# A minibinder against a RusA family endodeoxyribonuclease

The target is a RusA family crossover junction endodeoxyribonuclease from Arcobacteraceae.

Target sequence: MKNLLILKTIPILLNKLYQPIIRNGRPSIIKNKKAKEFIQLVQMEAIRQKIKKIDGEVSFKCDVLIKDRKNYDIDSVIKLLFDSLNGIAYKDDKFIVELIVRKHTNAEFDGLNILIEEVDNEQNLH

Starting binder: SELERLFLEFFPEGKYGEMKEIALELFEGAYERFPGLSPQEILSIQDDAYKETPFTEENPLKFFNIFLSALREKANQ

Folding the sequences together gives this model.
């Protein structure tokens, strides 16, 4: 089973998640609000794009498309994607047995191409 | 499709305006996600969410969160 999720237009949310903020040592509050909005957007798109829950182990592949040489915090984006898709594409992110993330600068647009595949158990030797 | 016919029959023309296609896709996705709910139950929940807040291009997430929350609640009954 393959789940393809394409997020074409979220540059403000992704960019704001990365930007360092120096104000009274409270950067986590701003990140939490933007993180919640990002999670909600991913969940809406996952339902709209008919992402199905895979009950077994999965491969998680993500292409991060960046239009202008902006620096996104890829680690934070991937963690938020995992949280967003818990109970939607898989039960828990601990079932992800392969993770491949590629960053593409100078893309035509800011976006995320996410491919979630059931891991093939055809290793049975018959 | 049957789901598209049910959606169009339930909602008046023009209700969602430019958001109509996305609203239909959310209905279809909700039907797949919540197989224990009838299409009529999902449409009623979707209508209730719209009455609380319109589904707009500028801020679709408030509508979506109300819709998803109500779907989850109904599915747990």
């Amino acid at each position: 089973m393959k789940n393809l999720l394409i997020l074409k237009t979220i540059p403000i949310l992704l960019n704001k998640l990365y930007q360092p903020i120096i104000r009274n040592g409270r950067p986590s509050i701003i990140k939490n609000k933007k993180a919640k909005e990002f999670i909600q957007l991913v969940q809406m798109e996952a339902i709209r794009q008919k992402i199905k829950k895979i009950d077994g182990e999965v491969s998680f592949k993500c292409d991060v498309l960046i239009k202008d040489r902006k620096n996104y915090d890829i680690d934070s984006v991937i963690k938020l994607l995992f949280d967003s898709l818990n109970g939607i594409a898989y039960k828990d992110d601990k079932f992800i047995v392969e993770l491949i993330v590629r960053k593409h600068t100078n893309a035509e647009f800011d976006g995320l191409n996410i491919l979630i595949e059931e891991v093939d158990n055809e290793q049975n030797l018959h | 499709s049957e789901l598209e016919r049910l959606f169009l029959e339930f909602f008046p023309e023009g209700k969602y305006g430019e958001m109509k296609e996305i609203a239909l896709e959310l209905f279809e996705g909700a039907y797949e996600r919540f197989p224990g709910l009838s299409p009529q139950e999902i449409l009623s929940i979707q209508d209730d969410a719209y009455k609380e807040t319109p589904f707009t291009e500028e801020n679709p997430l408030k509508f979506f969160n109300i819709f998803l929350s109500a779907l989850r609640e109904k599915a747990n009954q």

All structures and binding outcomes here were computed, and none was measured experimentally.

## Helices 2 and 4 and the N-terminus

The first step made I22->E and G29->M in the binder's helix 2. Predicted affinity worsened sharply. I22 had grazed target R48, and G29 target I47 and K50, but the variant had no reliable bound pose. Methionine may have crowded the space that glycine left open. The starting design remained the template, the base for further substitutions.

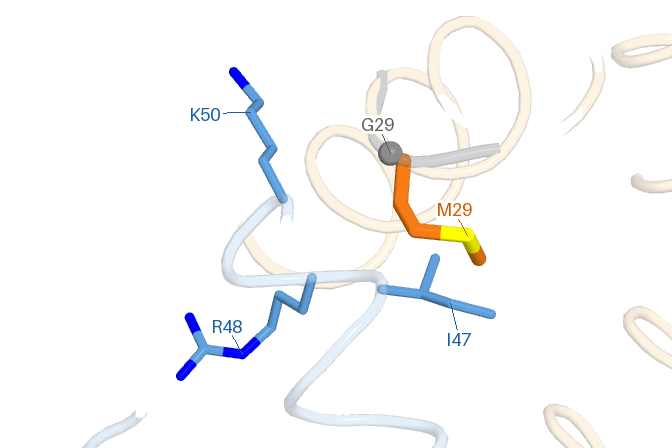
G29->M overlaid on the earlier pose near target I47, R48 and K50, with the old side chain gray, the new orange and target residues blue. Only one of the repeated predictions is pictured each time, with dashes for its possible hydrogen bonds; only those that persist from model to model count as bonds in the text.

After R33->S and L61->H, predicted binding was greatly reduced. R33 had packed against target I88 and hydrogen-bonded to its backbone, while L61, in helix 4, had rested on target Q40, L41 and M44. Serine's short reach or histidine's polarity could explain why no convincing pose remained.

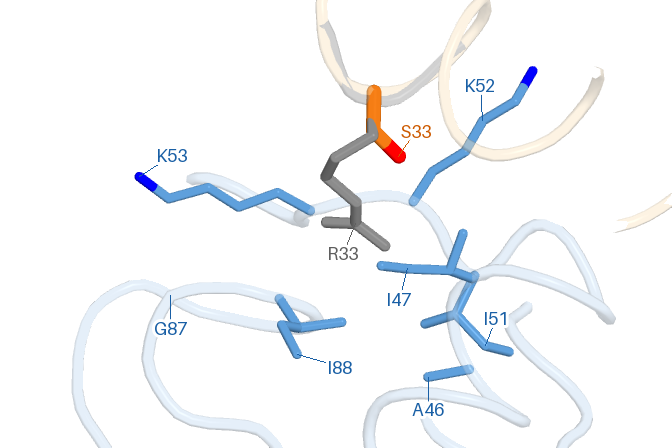
R33->S overlaid on the earlier pose near target I47, I51 and I88.

Carrying S1->D and D47->E, the binder was severely impaired in modelled binding. Neither the N-terminal residue nor helix 3's D47 had steadily touched the target, so contacts did not explain the loss of a dependable pose.

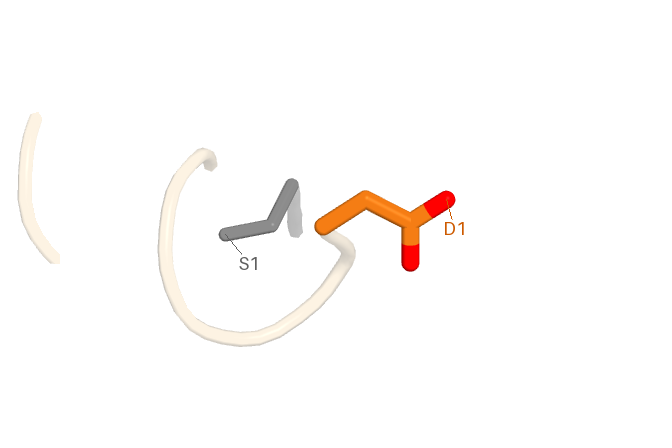
S1->D, with no target residue close enough to draw.

Next came E25->S, E32->Y and L68->M, which lowered predicted affinity drastically. E25 had formed a salt bridge with target R48, E32 had lain against target K50, and L68 had brushed target Q43 and I47. Serine could not supply E25's charge, one possible reason the placement became uncertain.

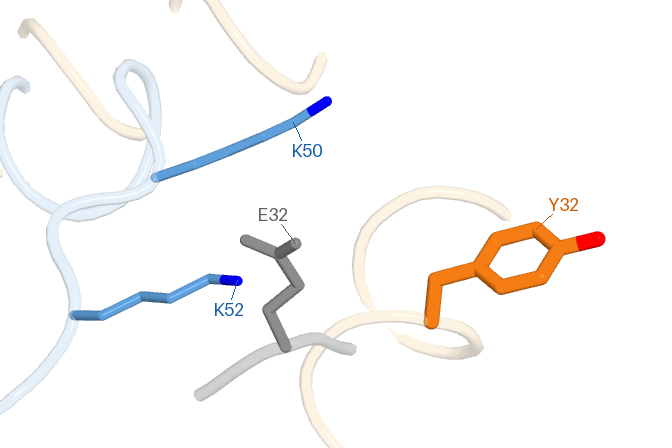
E32->Y overlaid on the earlier pose beside target K50 and K52.

With L26->N and N65->Q, expected affinity worsened greatly, leaving no trustworthy pose. L26 had packed along target R48, and N65 had hydrogen-bonded to target Q40. Asparagine offers less nonpolar surface than leucine, and glutamine's extra carbon may have misplaced the amide.

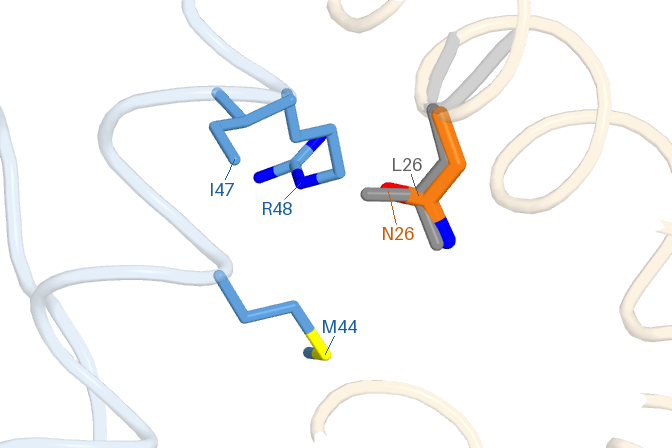
L26->N overlaid on the earlier pose near target M44, I47 and R48.

## Around target M44, R48 and K50

After D47->K, P60->K and E73->K, predicted binding improved. P60 had only skimmed target M44, whereas K60 packed against it, as L26 now did too. Lysine's long hydrocarbon stem plausibly suited methionine. Binder positions 47 and 73 stayed out of steady contact, though their charge reversals could have contributed. This variant became the template.

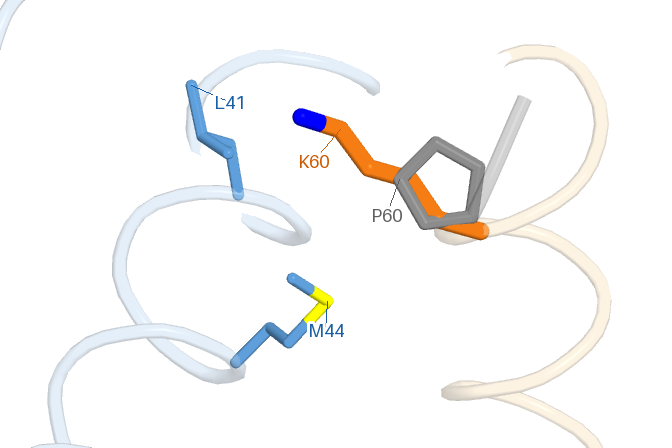
P60->K beside target L41 and M44.

Bearing A30->M, E32->A and R33->E, the binder was predicted to bind far worse than the new template, and its pose was unresolved. A30 had lightly touched target I47, E32 had met target K50, and R33 had hydrogen-bonded to the backbone of target I51 and I88. Glutamate cannot donate such bonds, though the other substitutions may also have hurt.

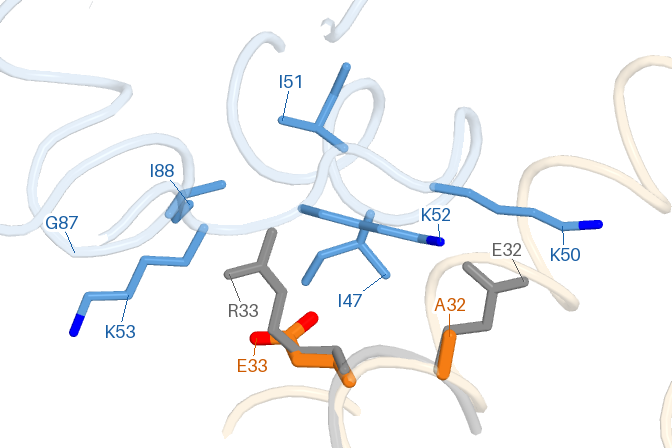
R33->E and E32->A overlaid on the earlier pose near target K50, I51 and I88.

The next step, E25->D, R33->K and L68->I, left predicted affinity about level. D25 preserved the salt bridge to target R48, suggesting that a shorter acid sufficed. K33 kept the hydrogen bond to target I88 but lost the packing there and the bond to target I51, while I68 settled against target I47. These substitutions were not carried forward.

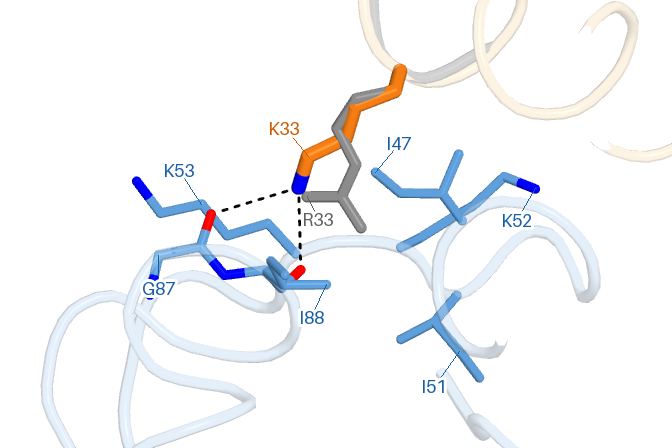
R33->K near target I47, I51 and I88.

With I22->M, E25->V and F64->L, computed affinity worsened steeply, and no credible pose emerged. I22 and E25 had both contacted target R48, and F64 had covered target Q43, M44 and I47. Valine removed a charge and leucine a broad aromatic face, so either could have mattered.

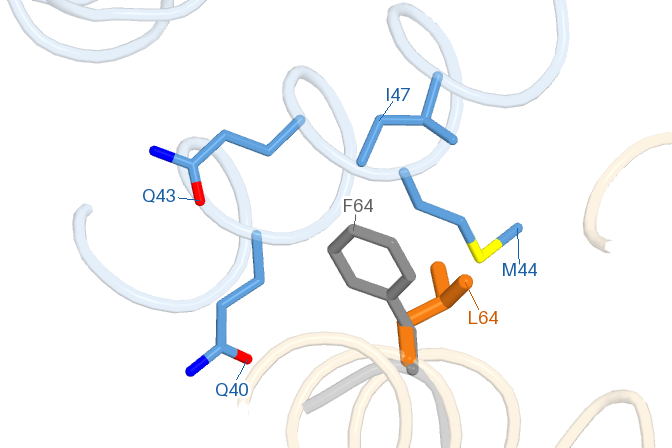
F64->L overlaid on the earlier pose against target Q40, Q43, M44 and I47.

Following L26->Y and E28->A, predicted binding was much reduced. L26 had nestled against target M44 and R48, and E28 had formed a salt bridge with target K50. Tyrosine's bulk or the missing charge might account for the uncertain placement.

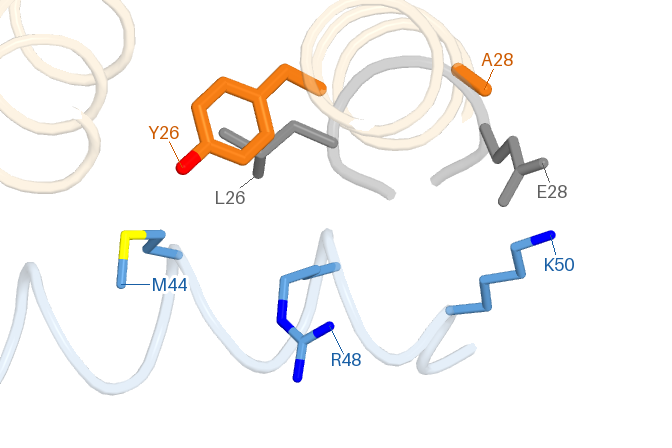
L26->Y and E28->A near target M44, R48 and K50.

Carrying E25->Y and G29->L, the binder was heavily impaired in predicted binding and had no reliable pose. Tyrosine gave up the charge facing target R48. Leucine, like methionine earlier, added bulk where glycine had approached target I47 and K50, again suggesting limited room.

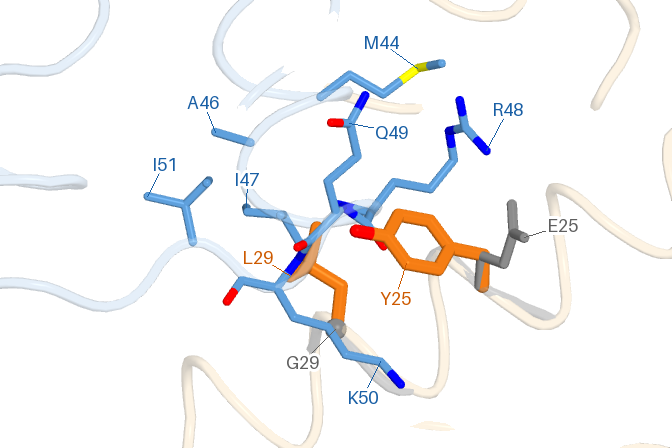
E25->Y and G29->L overlaid on the earlier pose near target I47, R48 and K50.

Then came E25->Q, E32->I and K60->S, which lowered modelled affinity greatly. Glutamine kept E25's shape without its charge toward target R48, isoleucine replaced the acid beside target K50, and serine shortened the side chain on target M44. The pose became doubtful, with no single cause isolated.

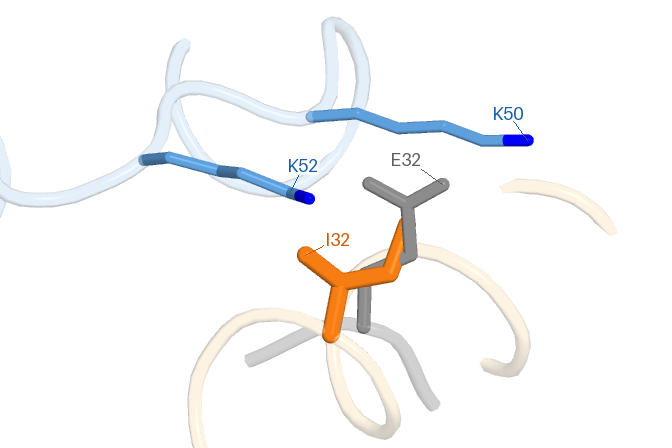
E32->I beside target K50 and K52.

## Target I88 and the Q40 to I47 surface

With E13->T and R33->H, predicted affinity improved. H33 retained the backbone hydrogen bond to target I51, lost the one to target I88, and packed against both target I47 and I88. Its compact ring may have suited these isoleucines while still bonding. Binder I22 lost its packing on target R48. Loop position 13 made no steady contact before or after, but its contribution could not be excluded. This variant became the template.

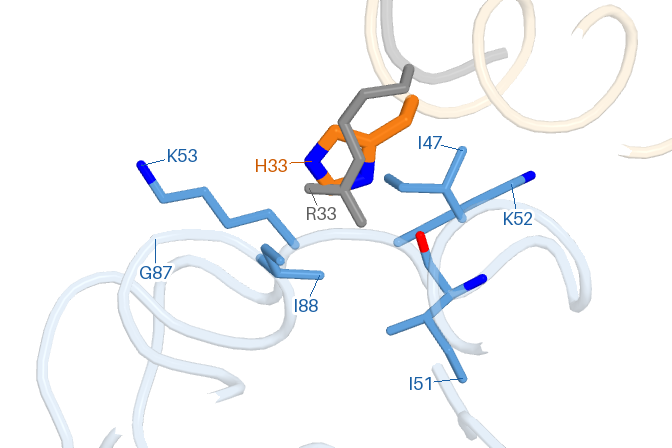
R33->H among target I47, I51 and I88.

After L61->N and R72->Q, expected binding fell far below the template's. L61 had packed against target E37, Q40 and L41, whereas N61 reached only Q40. Q72 lost arginine's faint contact with target N86, G87 and I88, and L68 gained packing on target Q43. A pose survived, and it pointed to lost nonpolar coverage at 61 as the likelier cause.

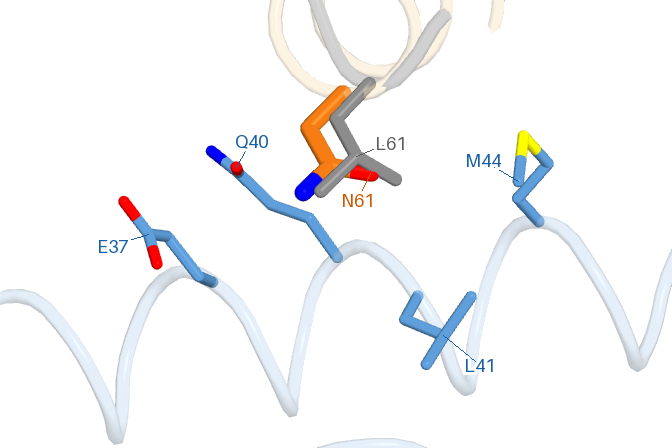
L61->N beside target E37, Q40, L41 and M44.

Bearing H33->K and F64->I, the binder was badly impaired in predicted binding, with no dependable pose. The substitutions removed the rings lying against target I47 and I88, and against target Q43, M44 and I47, respectively. Lysine at 33 had been tolerated in another combination, which cast more suspicion on losing F64.

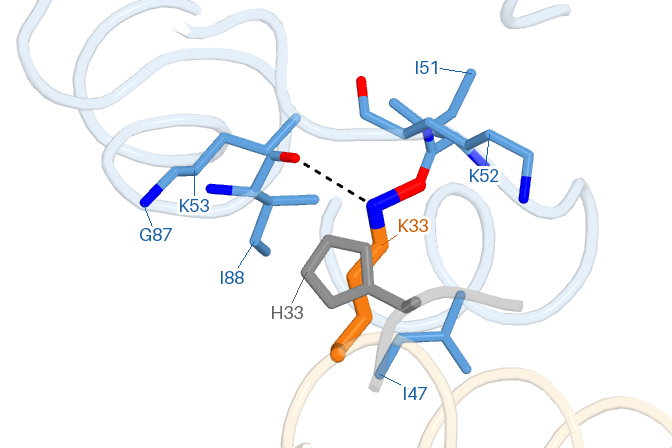
H33->K near target I47, I51 and I88.

The combination A30->W, F55->I and L61->P lowered predicted affinity sharply and left the placement unresolved. A30 had grazed target I47, loop residue F55 had packed on target M44, and L61 on target E37, Q40 and L41. Tryptophan may have been too large, isoleucine too small, or proline disruptive to helix 4.

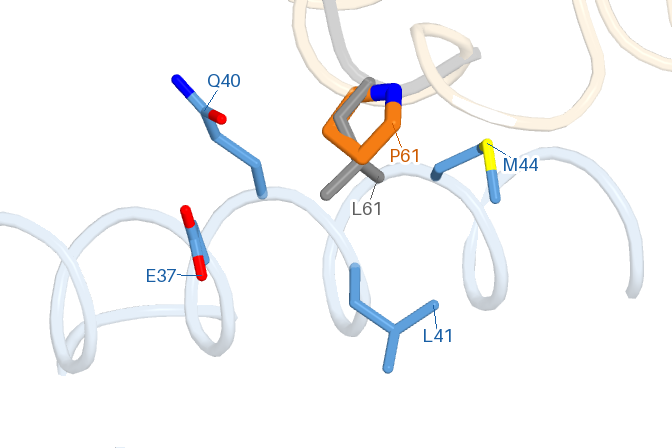
L61->P beside target E37, Q40, L41 and M44.

## The whole interface

The best design carried E13->T, R33->H, D47->K, P60->K and E73->K. It had a confidently modelled interface and was predicted to bind far better than the start.

Final binder: SELERLFLEFFPTGKYGEMKEIALELFEGAYEHFPGLSPQEILSIQKDAYKETPFTEENKLKFFNIFLSALRKKANQ

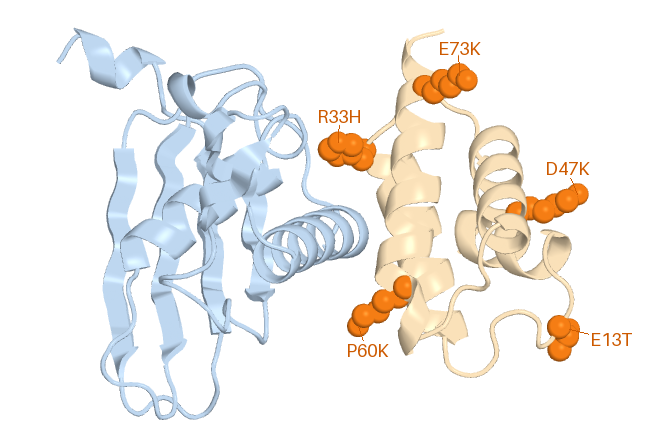
The final complex, with the target pale blue, the binder pale orange and side chains differing from the start as orange spheres.

The predictions favor nonpolar coverage of the target helix around L41, M44 and I47, supplied by binder L26, F55, L61, F64 and the stem of K60. Around that patch, they favor an acid at binder position 25 for target R48, E32 beside target K50, and N65 hydrogen-bonding to target Q40. Position 33 appears to need a donor for the target's backbone, with histidine also packing against target I47 and I88.

They argue against removing the charge at 25, adding bulk at 29 or 30, putting polar residues or proline at 61, and replacing F64 with a smaller aliphatic side chain. Because every step combined substitutions, these preferences remain inferences.